# Reading a minibinder interface on a polyketide cyclase family protein

The starting design is a 63-residue minibinder that lays its second strand alongside a target strand and rests its first helix against a target helix. The target is a Saccharomonospora protein of the polyketide cyclase / dehydrase and lipid transport family, possibly a single domain of it.

Target sequence: MITITHTQTVGASPDQWEHCLERLERKARAPMGFVPAIVGCSVLAEYDDGFLRRIELPDGTRLRERVFVHSADHFVFDQVDDPDLTAIENRLTVSEGEIRFTIRVTLSAKGTERAFGDVEWFRGTHDYFGSTVESIVAGLAAHRD

Starting binder: MFEITFKSPNSSVTFKIDEPDEEQIEKIAEILFDAYINHTPGPTFTPEDFREYIRKVIKKKKK

Backbone model:
């Protein structure tokens, strides 16, 4: 099993915490503009502990994600239709006067085997989530007021 | 278990891999060396130097 964790400082002060939380939820429900690779998203169902969403990728691939909202700063995206990923976790924290954003990606058994058998896929996956963290942080930090 | 973290002032990346065998270690070392070591200014590491470092870390954890 492989887990990849990316953490990056958000360029917003701690007094902007509530605005970052609002943007994090908006990203979870409408990720277009935050996550460059997502070109469409529909919330298919609502639950007490989160929701079910379907994202669309540029190649037309549609993937369902069961989103668990543990708190306003902690979302888990269980991967229903991606055989290579188990879950993606989003977390926003305040540490030493800075807001920080974390993505944690857990590969499935199949995704772990693929990472070891296909170096280009593993590198592409790593680069994708690093780039995604940067894009999300920029969206969270776009708070000007 | 194998775990390695790369840090910069504003970011970090951690890789965690459960019980890699020797072939898996060689593949991971190649990927991480190209991504994080080969392009970093400073002392030169060879790919073999990095593989040996990783093997030593794993052997310590298996005793």
């Amino acid at each position: 099993m492989i887990t990849i964790t990316h953490t990056q400082t958000v360029g917003a002060s701690p007094d902007q915490w509530e605005h970052c939380l609002e943007r994090l939820e908006r990203k979870a429900r409408a990720p277009m503009g935050f996550v460059p690779a997502i070109v469409g998203c529909s919330v298919l169902a609502e639950y007490d502990d989160g929701f079910l969403r379907r994202i669309e990728l540029p190649d037309g691939t549609r993937l369902r994600e069961r989103v668990f909202v543990h708190s306003a700063d902690h979302f888990v995206f269980d991967q229903v239709d991606d055989p290579d990923l188990t879950a993606i976790e989003n977390r926003l924290t305040v540490s030493e006067g800075e807001i920080r954003f974390t993505i944690r990606v857990t590969l499935s058994a199949k995704g772990t085997e693929r990472a070891f058998g296909d170096v280009e896929w593993f590198r592409g996956t790593h680069d994708y989530f690093g780039s995604t963290v940067e894009s999300i942080v920029a969206g969270l930090a776009a708070h000007r007021d | 278990m194998f775990e390695i973290t790369f840090k910069s002032p504003n970011s970090s990346v951690t890789f965690k891999i459960d019980e890699p065998d020797e072939e898996q270690i060689e593949k991971i070392a190649e990927i991480l060396f190209d991504a994080y070591i080969n392009h970093t200014p400073g002392p030169t590491f060879t790919p073999e130097d990095f593989r040996e470092y990783i093997r030593k870390v794993i052997k310590k954890k298996k005793k």

All structures and binding effects described here are computed, not measured.

The backbones of binder N10, S12, T14, K16 and D18 hydrogen-bond to target T9, T7, T5, T3 and M1, respectively. Binder F15 touches target I4, F122 and H126. On the binder helix, Q24, K27 and I28 surround target F116, I31 meets target V119 and F122, and Y36 hydrogen-bonds to target H126.

Each round makes substitutions in the parent, the best design so far.

## Round 1

After S12→G + V13→L + I28→V, how well does this binder bind?

Prediction: Probably less well than before.

The binder strand slips by two residues, so position 12 pairs with target T5 instead of T7. Binder L13 leaves target H6 for I4, F122 and H126, while binder V28 keeps the helix contact with target F116. Flexible glycine and bulkier leucine may together disfavor the original alignment.

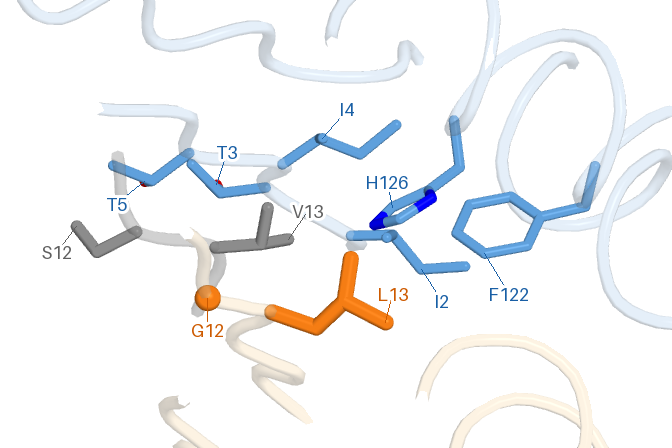
V13→L and S12→G near target I4, T5, F122 and H126, with the old binder overlaid on the new pose, old side chains gray, new ones orange and target residues blue. In every panel, a dashed line is a polar contact in that particular model; the discussion ignores those that don't recur across predictions.

## Round 2

What is the impact of I17→V + I31→M on binding strength?

Prediction: Binding strength increases.

Binder strand position 17 trades target I2 for F116. Helix position 31 gives up target V119, keeps F122 and adds A115 and F116. Long, flexible methionine plausibly fits this hydrophobic patch better than branched isoleucine, though its effect is not isolated. Binder Y36 loses its hydrogen bond to target H126. Both substitutions carry forward.

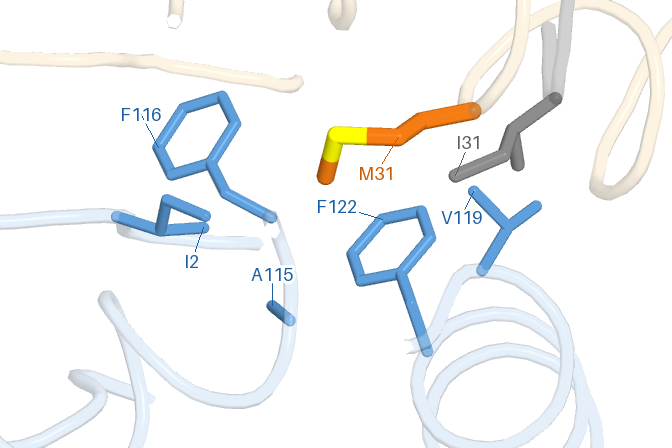
I31→M among target I2, A115, F116, V119 and F122.

## Round 3

Where does the K16→T + K27→S + A35→Q variant land relative to the parent?

Prediction: Below it.

Binder T16 adds a hydrogen bond to target T3, and helix position 27 moves from target F116 to F122. Binder A35 sits against target F122 and H126 in the parent, but glutamine finds no lasting contact. A long polar side chain may suit that spot poorly, although any of the substitutions could contribute. The parent stays.

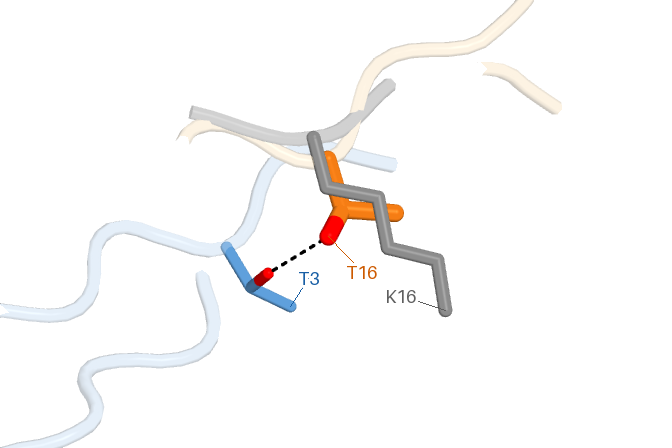
K16→T beside target T3.

## Round 4

What does N10→V + F15→Y do to binding?

Prediction: It weakens binding.

Binder loop position 10 keeps its backbone bonding to target T9. On the strand, tyrosine retains target F122, exchanges I2 for I4 and hydrogen-bonds to H126, while binder A35 loses target F122. Burying a hydroxyl may cost more than the new bond returns. Neither substitution is kept.

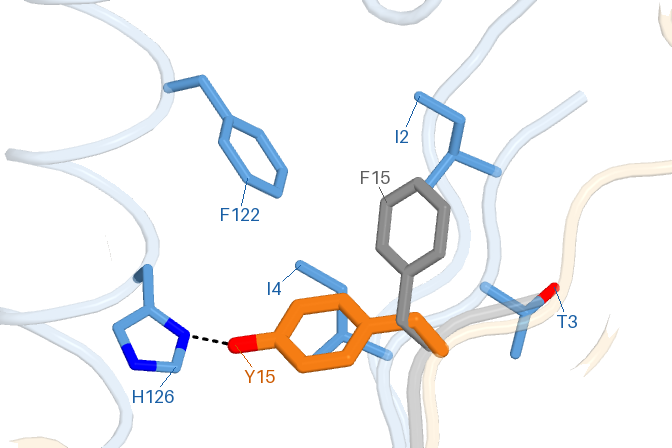
F15→Y near target I2, I4, F122 and H126.

## Round 5

After F15→P + D18→N + A35→I, how well does this binder bind?

Prediction: Probably less well than the parent.

Binder P15 only grazes target M1 and I2, and position 18 loses its backbone bond to target M1. Although binder I35 reaches target F122, R123 and H126, the pose shifts and binder N10 slides from target T9 to T7. Proline lacks a backbone NH and tends to distort strands, making it a likely contributor.

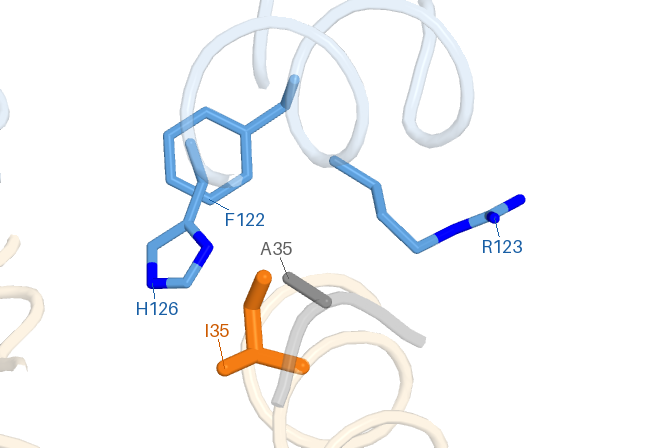
A35→I beside target F122, R123 and H126.

## Round 6

How does K27→S + D34→I + N38→S affect binding strength?

Prediction: Binding strength increases.

All three positions lie on the binder's first helix. S27 keeps the contact with target F116 and adds a hydrogen bond to its backbone. Position 34 gives up a salt bridge with target R123, and isoleucine instead lies against target F122, R123 and H126. Position 38, previously unengaged, now hydrogen-bonds to target H126. Nonpolar packing and short polar side chains together seem to outweigh the lost charge pair. All three carry forward.

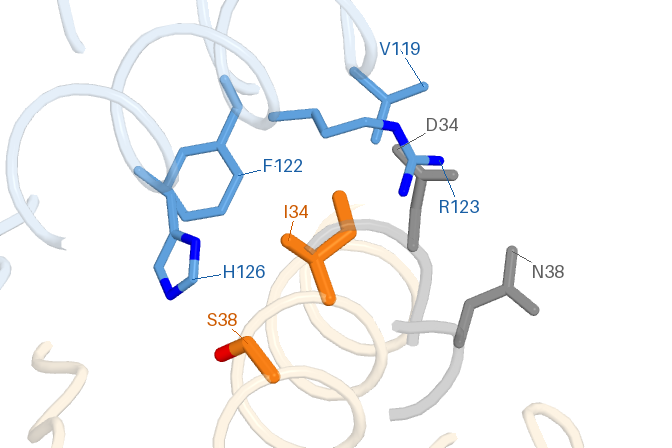
D34→I and N38→S near target V119, F122, R123 and H126.

## Round 7

Where does the K16→T variant land relative to the parent?

Prediction: Above it.

Threonine preserves the backbone pairing with target T3 and adds hydrogen bonding to that residue, while binder V17 gains contact with target I2. Its branched side chain favors strands and holds a hydroxyl close to the target, which may explain the benefit. T16 is kept, and its success suggests that the setback in round 3 came from its companions.

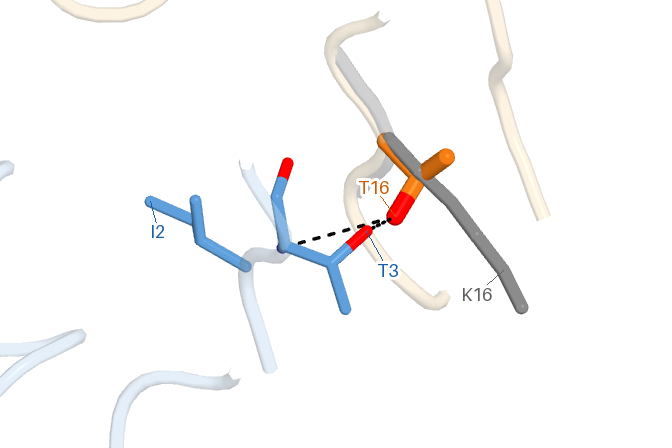
K16→T beside target I2 and T3.

## Round 8

What does A35→Q do to binding?

Prediction: It weakens binding sharply.

Glutamine presses against target H126, which the alanine only brushes. Farther away, binder N10, S11 and S12 lose their contacts with target T9, Q8 and T7. The lone substitution accounts for the drop, perhaps because extra bulk here disturbs how the binder's helix and strand sit together. Alanine stays.

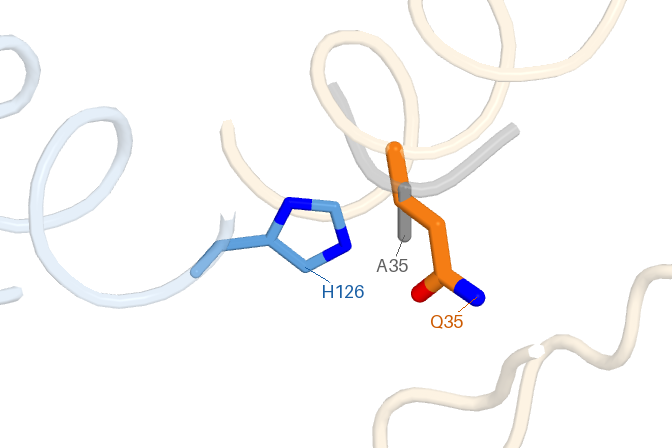
A35→Q beside target H126.

## Round 9

After S11→L + F15→W + M31→N, how well does this binder bind?

Prediction: Probably far less well than before.

The variant cannot be placed reliably on the target. In the parent, binder S11 touches target Q8, binder F15 meets target I2 and F122, and binder M31 meets those residues plus F116. Tryptophan may crowd this hydrophobic cluster while asparagine makes it too polar, but the causes cannot be separated.

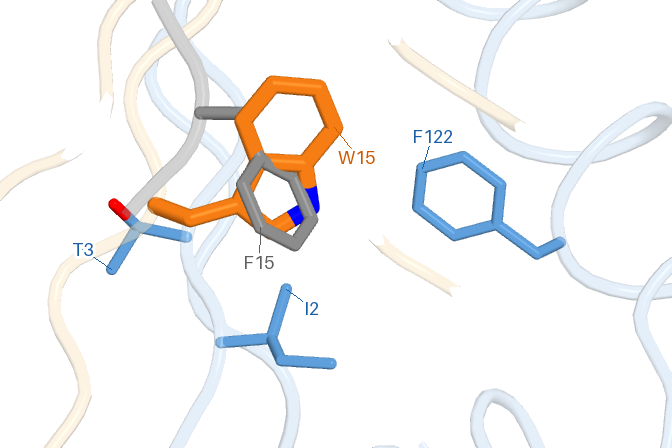
F15→W near target I2, T3 and F122, with the variant overlaid on the parent's pose.

## Round 10

What is the impact of A35→Q + I58→V on binding strength?

Prediction: Binding strength decreases greatly.

Binder Q35 makes only marginal contact with target H126, as alanine does, and position 58 on the second helix has no stable target contact in either form. Binder T16 loses hydrogen bonding to target T3, and binder V17 loses target I2. Local contacts explain little, but round 8 shows that glutamine alone can cause a large predicted drop.

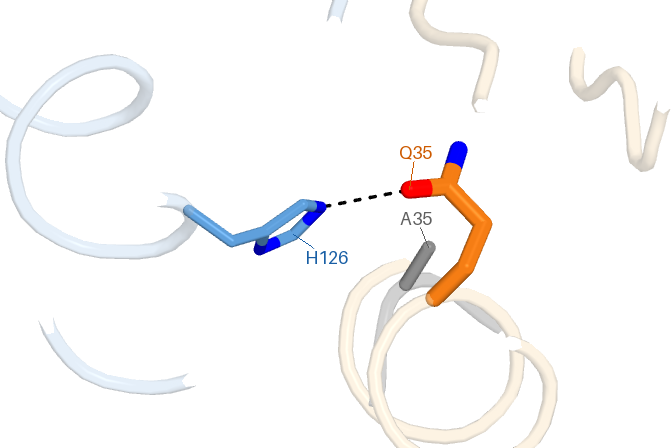
A35→Q next to target H126.

## Round 11

Where does the I28→L variant land relative to the parent?

Prediction: Below it.

On the binder helix, isoleucine rests against target F116, whereas leucine hardly reaches it. Binder T16 also loses a hydrogen bond to the backbone of target T3. Since the side chains are isomers, shape probably matters here more than size or hydrophobicity. Isoleucine stays.

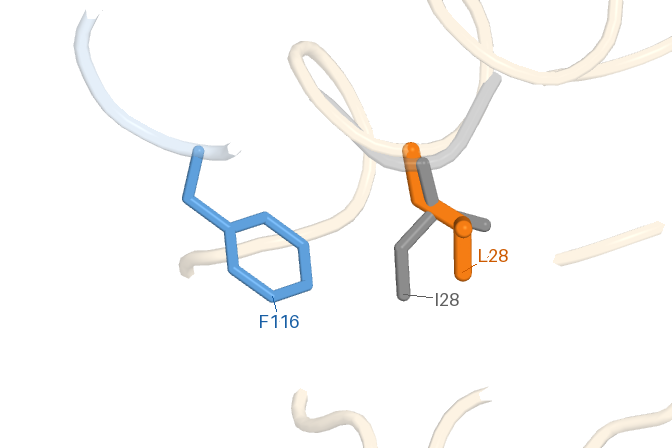
I28→L beside target F116.

## Round 12

What does V13→N + M31→T do to binding?

Prediction: It weakens binding severely.

No dependable pose emerges. The parent uses binder V13 against target H6 and binder M31 against target I2, F116 and F122. Both replacements are more polar, and threonine lacks methionine's reach, so the pair likely undermines packing along both strand and helix.

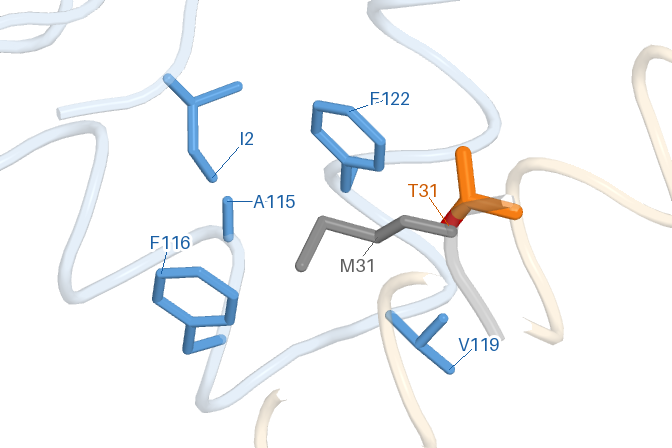
M31→T near target I2, A115, F116, V119 and F122.

## Round 13

After K60→E, how well does this binder bind?

Prediction: Probably about as well as before.

Position 60 lies on the binder's second helix, and neither lysine nor glutamate holds a target contact. Binder M31 picks up target A115 without evident benefit. Reversing a charge away from the interface appears to matter little, and the parent is retained.

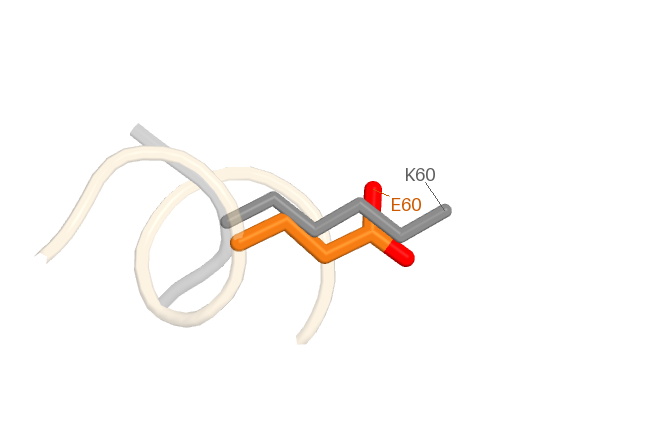
K60→E, with no target residue close enough to draw.

## Round 14

How does S11→Y + M31→T + I34→L affect binding strength?

Prediction: Binding strength falls steeply.

Binder position 11 exchanges contact with target Q8 for a hydrogen bond to H6. Binder T31 keeps target F122 and gains H126 but loses I2 and F116. Binder L34 retains only target R123, dropping F122 and H126. Thinner hydrophobic packing along the helix is a plausible cause, together with weakened hydrogen bonding between binder T16 and target T3.

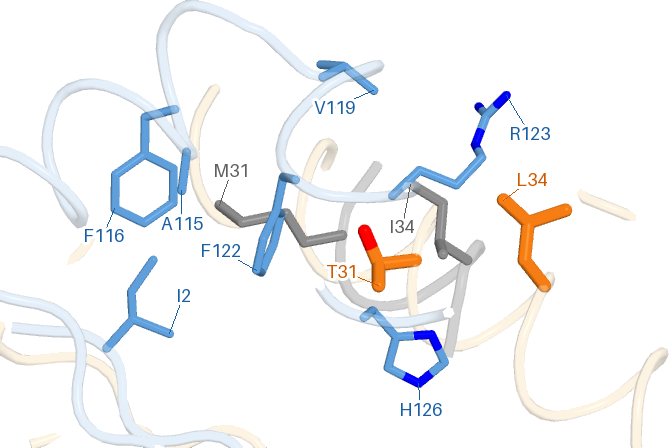
M31→T and I34→L near target I2, F116, F122, R123 and H126.

## Round 15

Where does the T14→V + F15→Y variant land relative to the parent?

Prediction: Far below it.

This variant has no trustworthy pose. In the parent, binder T14 pairs through its backbone with target T5, and binder F15 contacts target I2 and F122. Valine could in principle keep that pairing, so suspicion falls on tyrosine, which also features in round 4, though it is never tested alone.

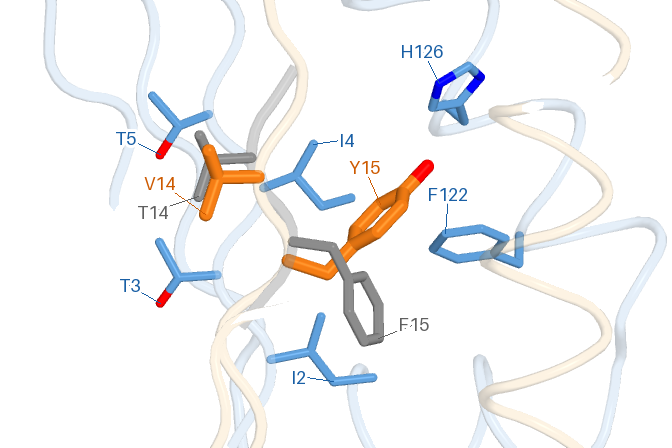
F15→Y and T14→V near target I2, I4, T5, F122 and H126.

## Round 16

What does E30→L + M31→L do to binding?

Prediction: It weakens binding greatly.

Binder position 30 still touches target V119. Binder L31 keeps target F116 and F122 but trades I2 for A115. The helix gains contacts elsewhere, yet binder T16 loses hydrogen bonding to target T3 and binder V17 loses target I2. Methionine's reach toward the target strand may matter, though the removal of glutamate could also contribute.

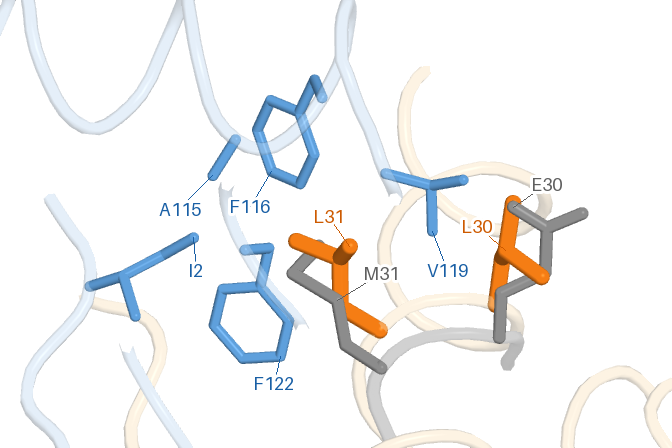
M31→L and E30→L near target I2, A115, F116, V119 and F122.

## Round 17

After F15→I + K63→Q, how well does this binder bind?

Prediction: Probably better than before.

Binder position 15 leaves target I2 and F122 for I4, and binder M31 adds target A115. Terminal position 63 has no stable target contact before or after, so isoleucine is the likelier, though unproven, contributor. Compact, nonpolar and strand-favoring, it may fit more easily than an aromatic ring, even though binder V17 loses target I2. Both substitutions are kept.

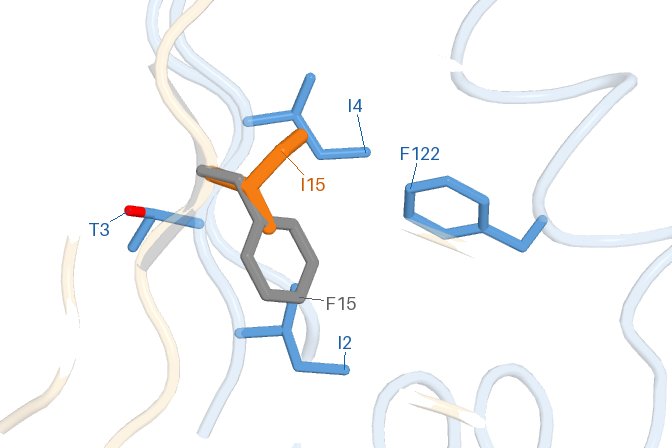
F15→I near target I2, T3, I4 and F122.

## The final design

The best design comes from round 17 and carries F15→I + K16→T + I17→V + K27→S + I31→M + D34→I + N38→S + K63→Q. It is predicted to bind far better than the start, with a confidently modelled interface.

Final binder: MFEITFKSPNSSVTITVDEPDEEQIESIAEMLFIAYISHTPGPTFTPEDFREYIRKVIKKKKQ

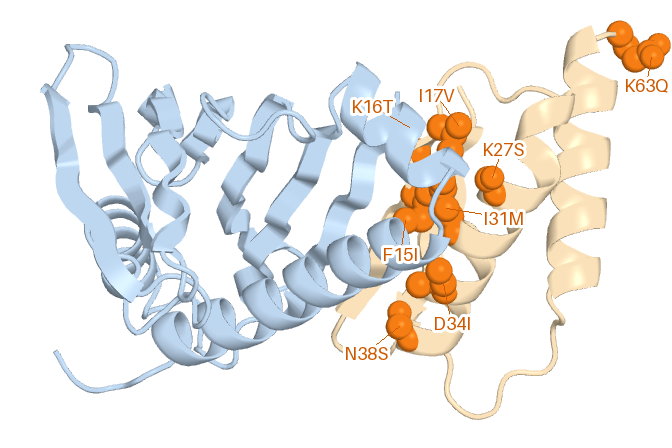
The whole final complex, with the target pale blue, the binder pale orange and side chains that differ from the start as orange spheres.

## What this target wants

The predictions favor a binder strand whose positions 10, 12, 14, 16 and 18 pair in register with target T9, T7, T5, T3 and M1. On that strand, they favor valine at 13 against target H6, isoleucine at 15 against target I4, and threonine at 16 hydrogen-bonding to target T3.

On the binder helix, they favor isoleucine at 28 against target F116, methionine at 31 spanning target I2, A115, F116 and F122, and isoleucine at 34 against target F122, R123 and H126. Serines at binder 27 and 38 border this patch, hydrogen-bonding to the target's F116 backbone and H126. Binder position 35 is best left as a small alanine.

The clearest substitutions to avoid are glutamine at binder 35 and leucine at 28, each predicted to weaken binding on its own. Tyrosine, tryptophan or proline at 15 and asparagine, threonine or leucine at 31 also appear unfavorable, though each is tested only in combination.